The target is the type-2 restriction enzyme BamHI: MITKLYNYRSGESVVPKDQLQGVCNILSSVNPHVRKNTVSEIREVILSGLAIQGWSGAFRIDVASKITISSYKDGIGLCLQTGNISRIYADLLKLQSLYLKGKIKAGIIILPQKVLAIKLASNMVSYERLVGELSIFNQVISMPLVIIGFNAEELL

Our starting binder is a nanobody, numbered sequentially along its chain: QVQLVESGGGLVQAGGSLRLSCAASGSLFGINFLGWYRQAPGKERELVAAIALADSRTYYADSVKGRFTISRDNAKNTVYLQMNSLKPEDTAVYYCAAIDLRKVRVYWGQGTQVTVSS

Here is the predicted structure of the unmutated complex.
């Protein structure tokens, strides 16, 4: 199995099962090769697979701003994060803002698992990093979340 | 390995129509989706339309729904984007793409310019 899933504030109960299964199916179909694939290719392939399943692509967090999350579908905000740790905190703020505005009822955050992240870039944030840190933000991050970690077969 | 060649771009007046073609040569083995992306100056490349090869399910960006139609001719190994009711906002370079999820590869064409004059 090349995906891991973590529930924050019962996220799996809020995200529709067919939507969550669809996301997991795309992530299970993707098999990065560390020396062959760029981060940009990994992002494009995942986001394109989600788009075929009806995810919107870049979604503005406010009508007056160009600030976006990675995708949106039926009240679920989604962030695919393959950058450094500071970018994951921005994702949390973006999703939490949408949640407080009533635009989303839950978020999905997709991250590489640690063993893949360290092979892709020296400072890439990992699934395990976010899962390990989320409880620090319990008083600030109130939305339900599903955190999903993807990997590569060559690293199993 | 698949190679993609776009054609059919050009200058058209707002409200007009244009049909893009993408000829695929080589093998489509392992390809999950064929699609069209566009990139306007100073903007990120965005998915416009896609078709899944396994079941022909289609996707359209909200900005083009009802105006654009993606279709495929398997006999000619060609994907089409029929663009109707064109707006100046549709002005961009349009790229055909083939997507292999498992190998994490996107095969890009060289792009074709579409310009919609007001």

Nothing here comes from an experiment; the structures and all changes in binding are computed predictions.

## Variant 1

We begin with V104→M in the binder's CDR3. The valine nestles among target residues N31, N37, E41, I42 and V45, and makes a backbone hydrogen bond to N37. The mutant should bind about as avidly as the starting design, so we keep valine. Methionine reaches target V30 and P32, but gives up E41 and that hydrogen bond, apparently an even trade.

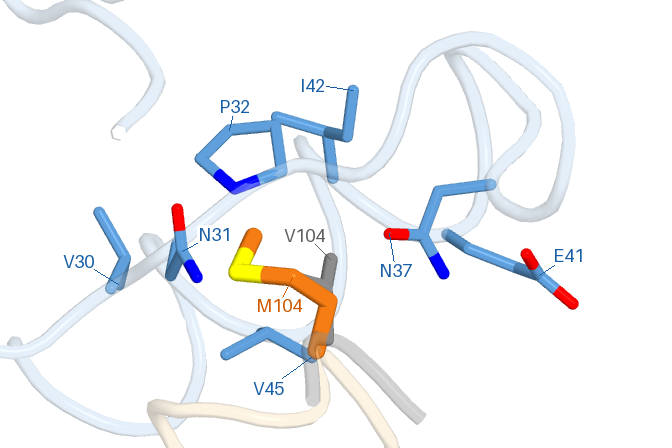
V104→M near target V30, P32 and I42, with the old side chain gray, the new one orange and target residues blue. In every panel, a dashed line is a polar contact in that particular model; the text goes by what most predictions agree on, which may be fewer bonds.

## Variant 2

Next come I51→W, Y59→R and L101→E. I51 has no lasting target contact, Y59 rests against target I52 and G54, and L101 against S29 and V30. The predicted effect is reduced engagement, so we discard them. W51 stays out of contact, R59 adds target A51, and E101 hydrogen-bonds to S29 while lying against V45. Charges beside hydrophobic surface may be costly, but we cannot single one out.

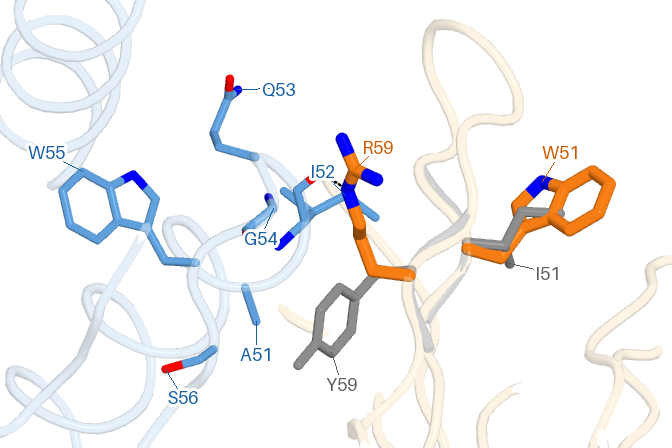
Y59→R and I51→W, with target A51, I52 and G54.

## Variant 3

We combine F33→L, D100→Y and V104→F. F33 leans on target I52, D100 grazes V45, and V104 sits by I42 and V45. With these in place, predicted binding is far weaker than for the best design so far. No reliable bound arrangement emerges, leaving no contacts to interpret.

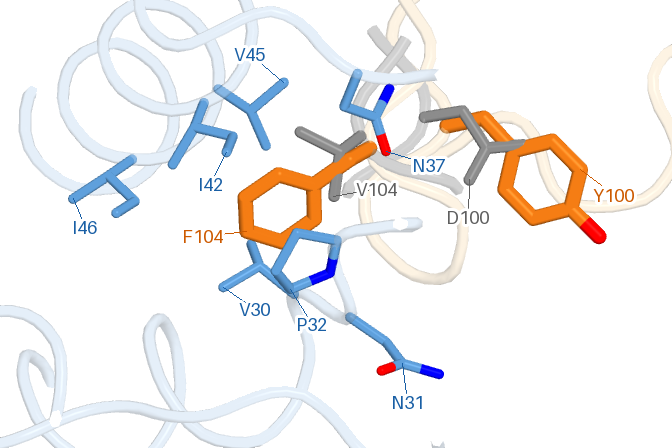
V104→F and D100→Y, with target V30, I42 and V45.

## Variant 4

Now V104→F alone, at that same spot by target I42 and V45. Set against the best design so far, its computed binding is far inferior. Again the complex is uncertain. This replacement suffices to do the damage, probably because a rigid ring fits poorly where flexible methionine is tolerated.

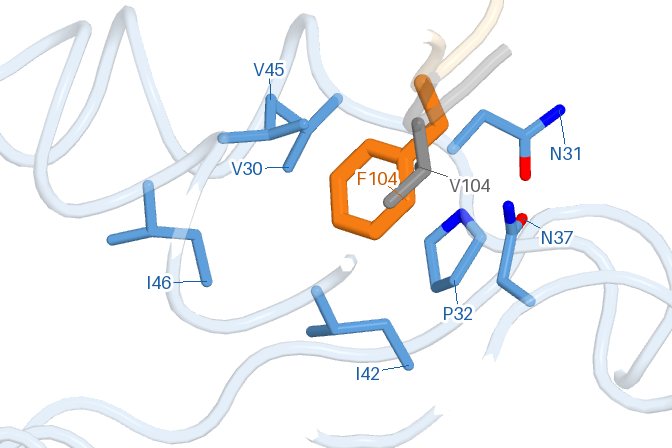
V104→F, with target P32, I42 and V45.

## Variant 5

Here we try F33→D, R57→S and R105→Y. F33 touches target I52, R57 has no steady partner, and R105 brushes K36, N37, E41 and V45. Together they are predicted to disfavor complex formation strongly. D33 still meets I52, while S57 and Y105 only skim the target. Putting a carboxylate against isoleucine may hurt, as may removing two positive charges.

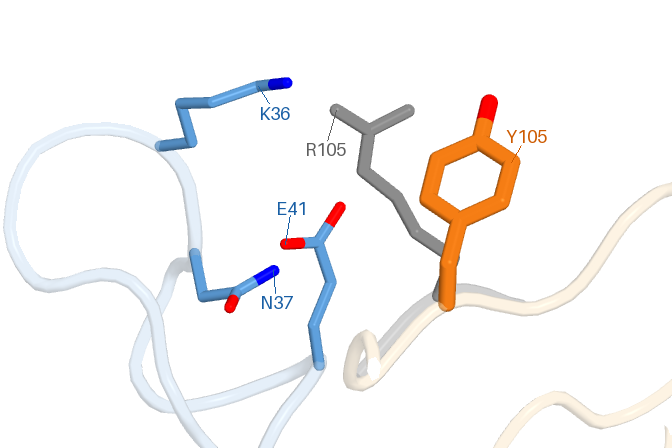
R105→Y, with target K36, N37 and E41.

## Variant 6

R102→F replaces a CDR3 arginine that forms a salt bridge with target E153. The mutant should bind much as the best design so far does, and arginine stays. Phenylalanine lies against target N31 with a backbone-to-backbone hydrogen bond, which may offset the lost bridge.

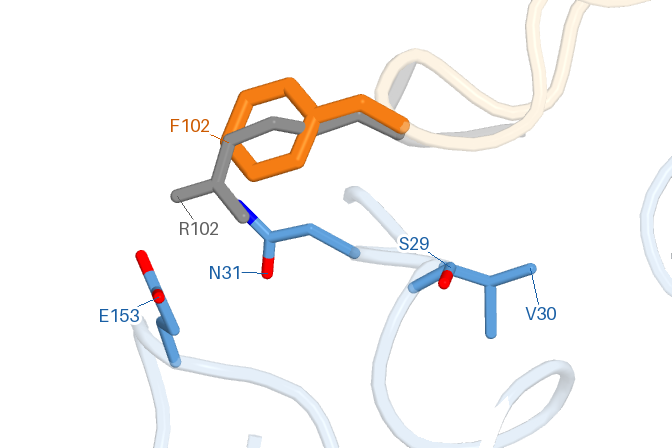
R102→F, with target N31 and E153.

## Variant 7

Consider R102→L, K103→S and V104→F. R102 pairs with target E153, while K103 and V104 make backbone hydrogen bonds to N37. Modelled engagement drops sharply, and the binder cannot be placed reliably. Since V104→F does this alone, we learn little about its companions.

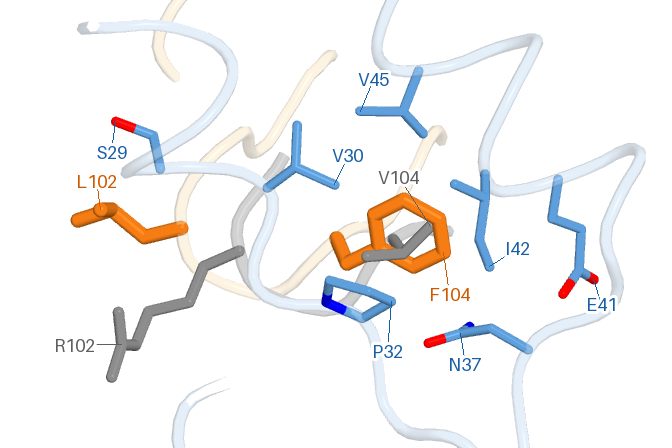
V104→F and R102→L, with target V30, N37 and I42.

## Variant 8

Next are R102→L, V104→Y and V106→H, changing the partner of target E153, the valine by I42, and a residue grazing E44 and V45. With these in place, binding is expected to be far weaker, and we discard them. There is no trustworthy complex to inspect. The ring at 104 is the natural suspect, though it is not isolated here.

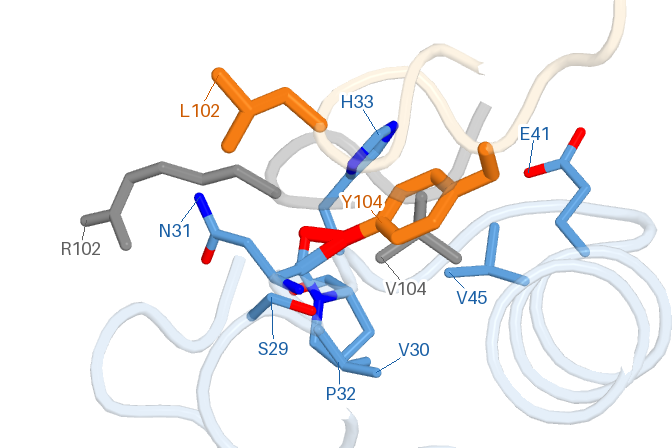
V104→Y and R102→L, with target V30, P32 and V45.

## Variant 9

We turn to F29→S and N32→Y in CDR1, with K103→R. Neither CDR1 residue touches the target steadily; K103 makes a backbone hydrogen bond to N37. Against the best design so far, predicted binding is superior, and we carry all three forward. Y32 now covers target I26, G49 and I52, while the binder's S29 makes no steady contact and R103 only brushes N37. Burying that hydrophobic patch is the likeliest explanation, although the replacements come together.

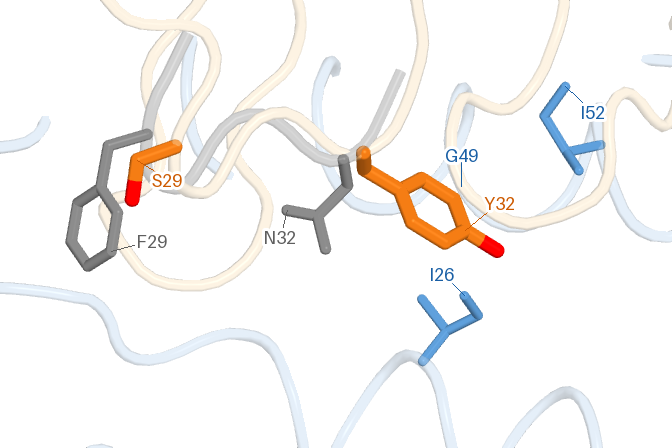
N32→Y and F29→S, with target I26, G49 and I52.

## Variant 10

From there we try Y32→F, Y59→Q and R105→L. Y32 covers its new patch, Y59 touches target A51 and I52, and R105 grazes V45. The combination is predicted to disfavor the complex, so we leave it. F32 keeps the patch, Q59 adds G54, and L105 remains peripheral, but the binder's F33 loses target I52. These modest shifts identify no single cause.

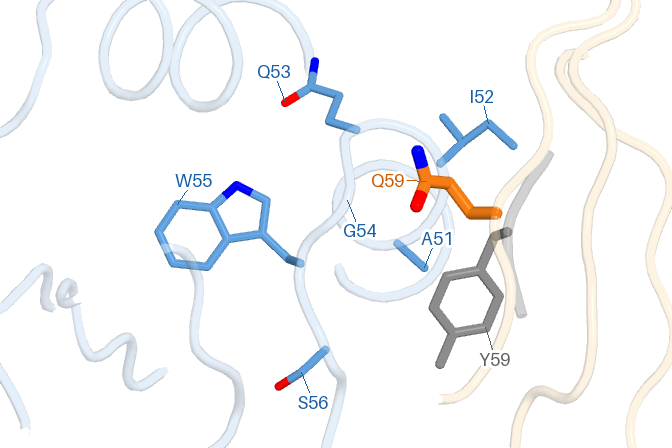
Y59→Q, with target A51, I52 and G54.

## Variant 11

F33→N replaces the CDR1 ring resting on target S48 and I52. The mutant should bind more avidly, and it becomes the best design so far. Asparagine keeps I52 and hydrogen-bonds to S48, which loses its bond to the binder's Y37. Nearby, Y32 gains a hydrogen bond to target Q53, and I99 settles against S48. A small neutral amide seems to suit the serine while giving its neighbors room.

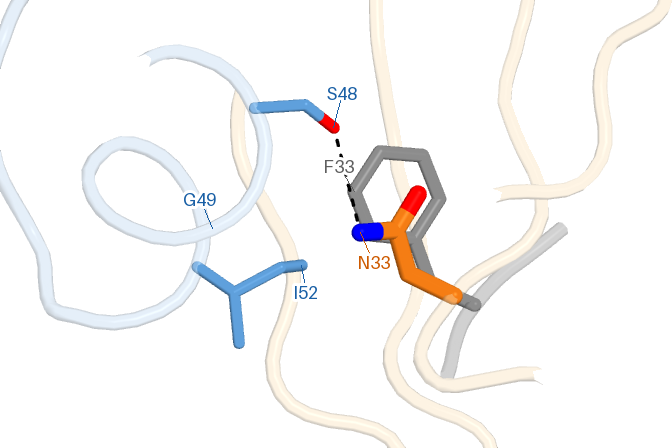
F33→N, with target S48, G49 and I52.

## Variant 12

R103→E reverses the charge of a residue that only brushes target N37. Predicted engagement is comparable, so arginine stays. Glutamate hydrogen-bonds to target H33 and makes a backbone bond to N37. The contacts do not explain why this brings no gain.

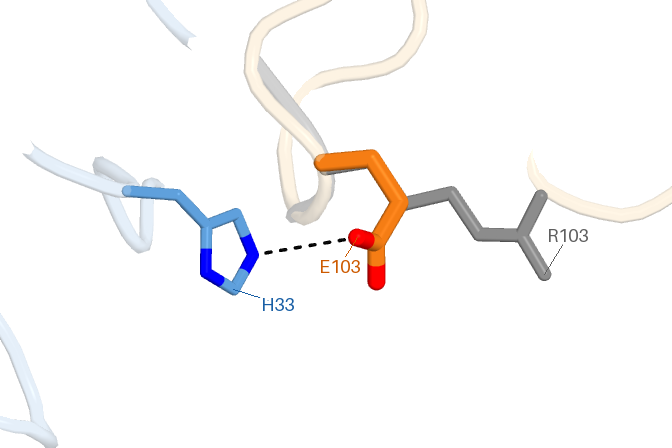
R103→E, with target H33.

## Variant 13

Now V104→R, where valine touches target V30, N31, P32, N37, I42 and V45. With arginine in place, computed binding is far weaker. The backbone bond to N37 survives, but contact with N31, I42 and V45 goes, as does the bond from Y32 to target Q53. A long, charged chain probably cannot settle into this largely hydrophobic pocket.

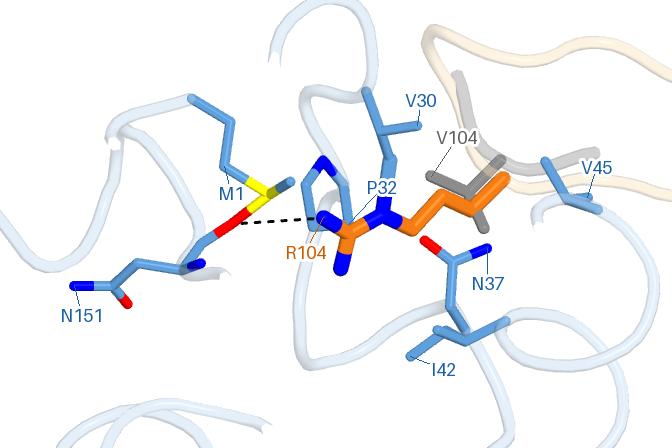
V104→R, with target V30, P32, I42 and V45.

## Variant 14

R105→V removes an arginine that now forms a salt bridge with target E41. Set against the best design so far, its predicted binding is indistinguishable, and we keep arginine. Valine merely skims V45, and the binder's V106 loses its backbone bond to E41, although V104 regains contact there. The bridge seems dispensable, perhaps because water competes for it.

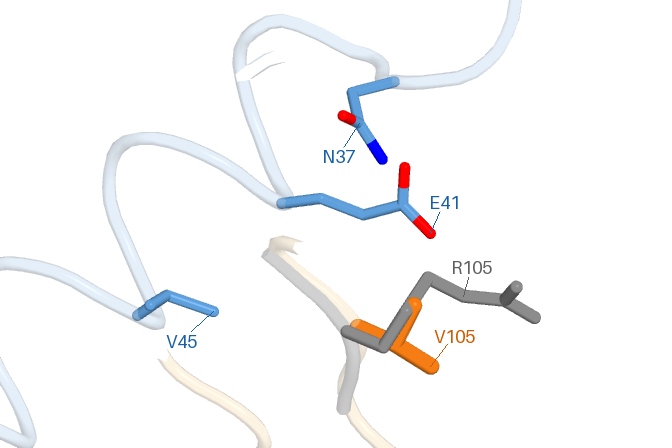
R105→V, with target N37, E41 and V45.

## Variant 15

I99→D changes a CDR3 residue lying against target V45 and S48. It is predicted to disfavor complex formation strongly. Aspartate hydrogen-bonds to S48 but abandons V45, and Y32 loses its bond to target Q53. That new bond probably cannot repay burying a charge and losing hydrophobic contact.

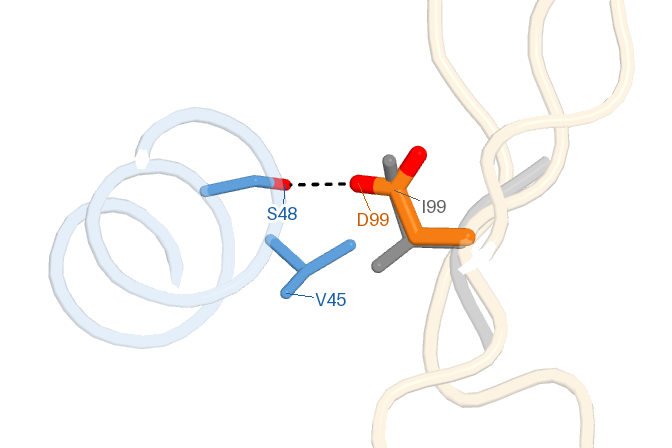
I99→D, with target V45 and S48.

## Variant 16

I99→F puts a ring at the same contact with target V45 and S48. This mutant should bind far less avidly than the best design so far. Phenylalanine keeps both partners, but the binder's Y32 and Y37 lose their hydrogen bonds to target Q53 and E44, and N33 switches to the backbone of S48. The extra bulk likely displaces its neighbors, so shape matters as well as hydrophobicity.

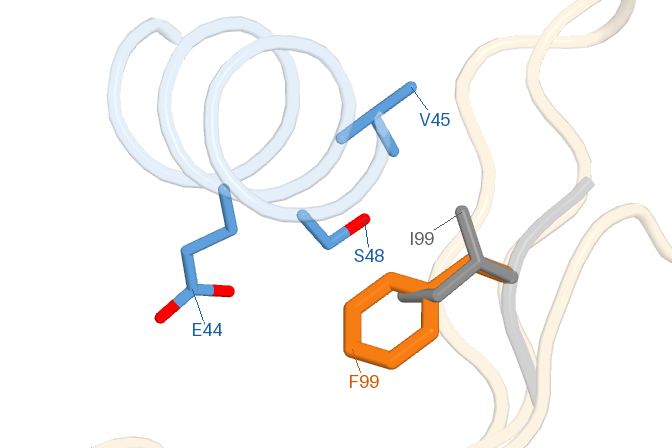
I99→F, with target E44, V45 and S48.

## Variant 17

L101→P replaces the CDR3 leucine resting on target S29. Predicted engagement is reduced, and leucine stays. Proline only grazes S29, V30, N31 and V45, and the binder's Y32 lifts off target I26, G49 and I52. Proline's constrained backbone may reshape CDR3 and disturb CDR1 in turn.

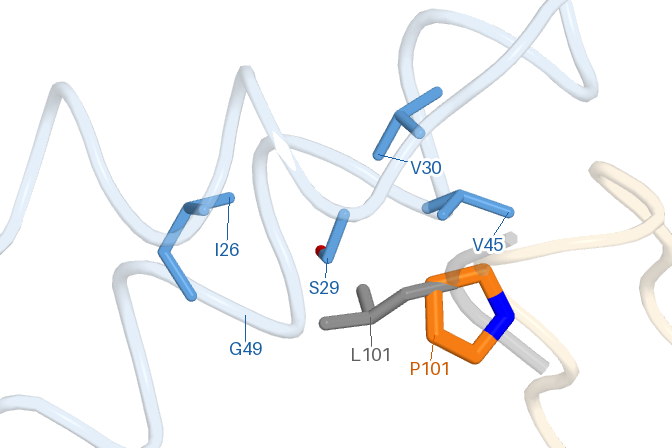
L101→P, with target I26, S29, V30 and G49.

## Variant 18

V104→W brings us to the valine's pocket by target I42 and V45. With tryptophan in place, binding is expected to be far weaker. It reaches target F150 and keeps the backbone bond to N37, but loses V45, while Y32 loses its bond to Q53. As with the other rings here, bulk probably prevents proper seating.

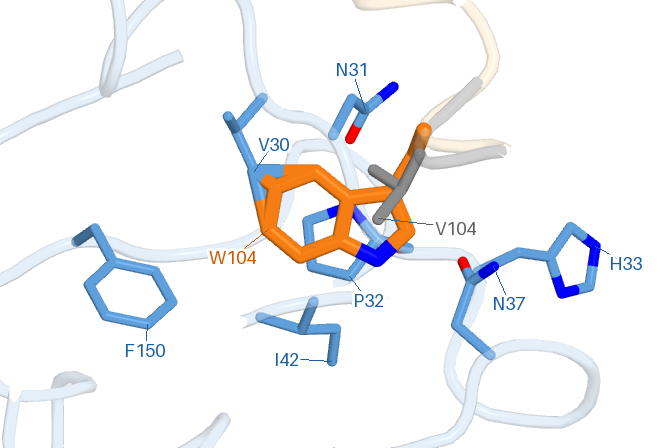
V104→W, with target P32, I42 and F150.

## What this target wants

The best design overall is variant 11, carrying F29→S, N32→Y, F33→N and K103→R. Its modelled interface is confident, and it is predicted to bind far better than the start.

Its sequence is: QVQLVESGGGLVQAGGSLRLSCAASGSLSGIYNLGWYRQAPGKERELVAAIALADSRTYYADSVKGRFTISRDNAKNTVYLQMNSLKPEDTAVYYCAAIDLRRVRVYWGQGTQVTVSS

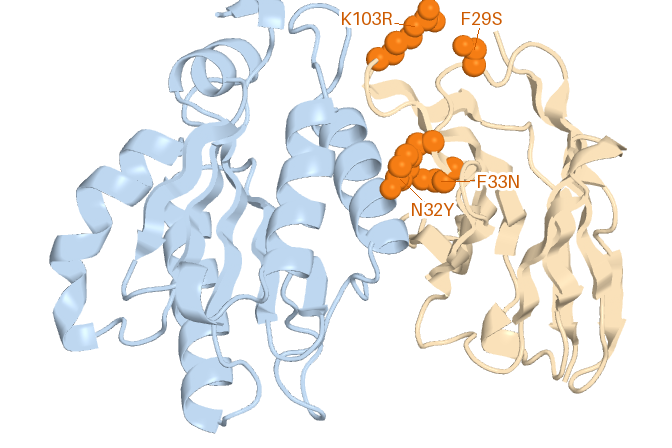
The final complex, with the target pale blue, the binder pale orange and side chains that differ from the start as orange spheres.

The predictions favor a close fit along the target helix bearing V45, S48 and I52. In CDR1, they favor tyrosine at 32, covering target I26, G49 and I52 and bonding to Q53, beside a small neutral amide at 33 for S48. The binder's Y37 and Y59 flank these contacts, meeting target E44 and A51.

In CDR3, they favor aliphatic side chains: isoleucine at 99, leucine at 101, and valine at 104, where methionine is also tolerated. Positions 102, 103 and 105 are more forgiving, and neither salt bridge, to target E153 or E41, appears essential individually. What to avoid, by these predictions, is a ring or arginine at 104, aspartate or phenylalanine at 99, and proline at 101.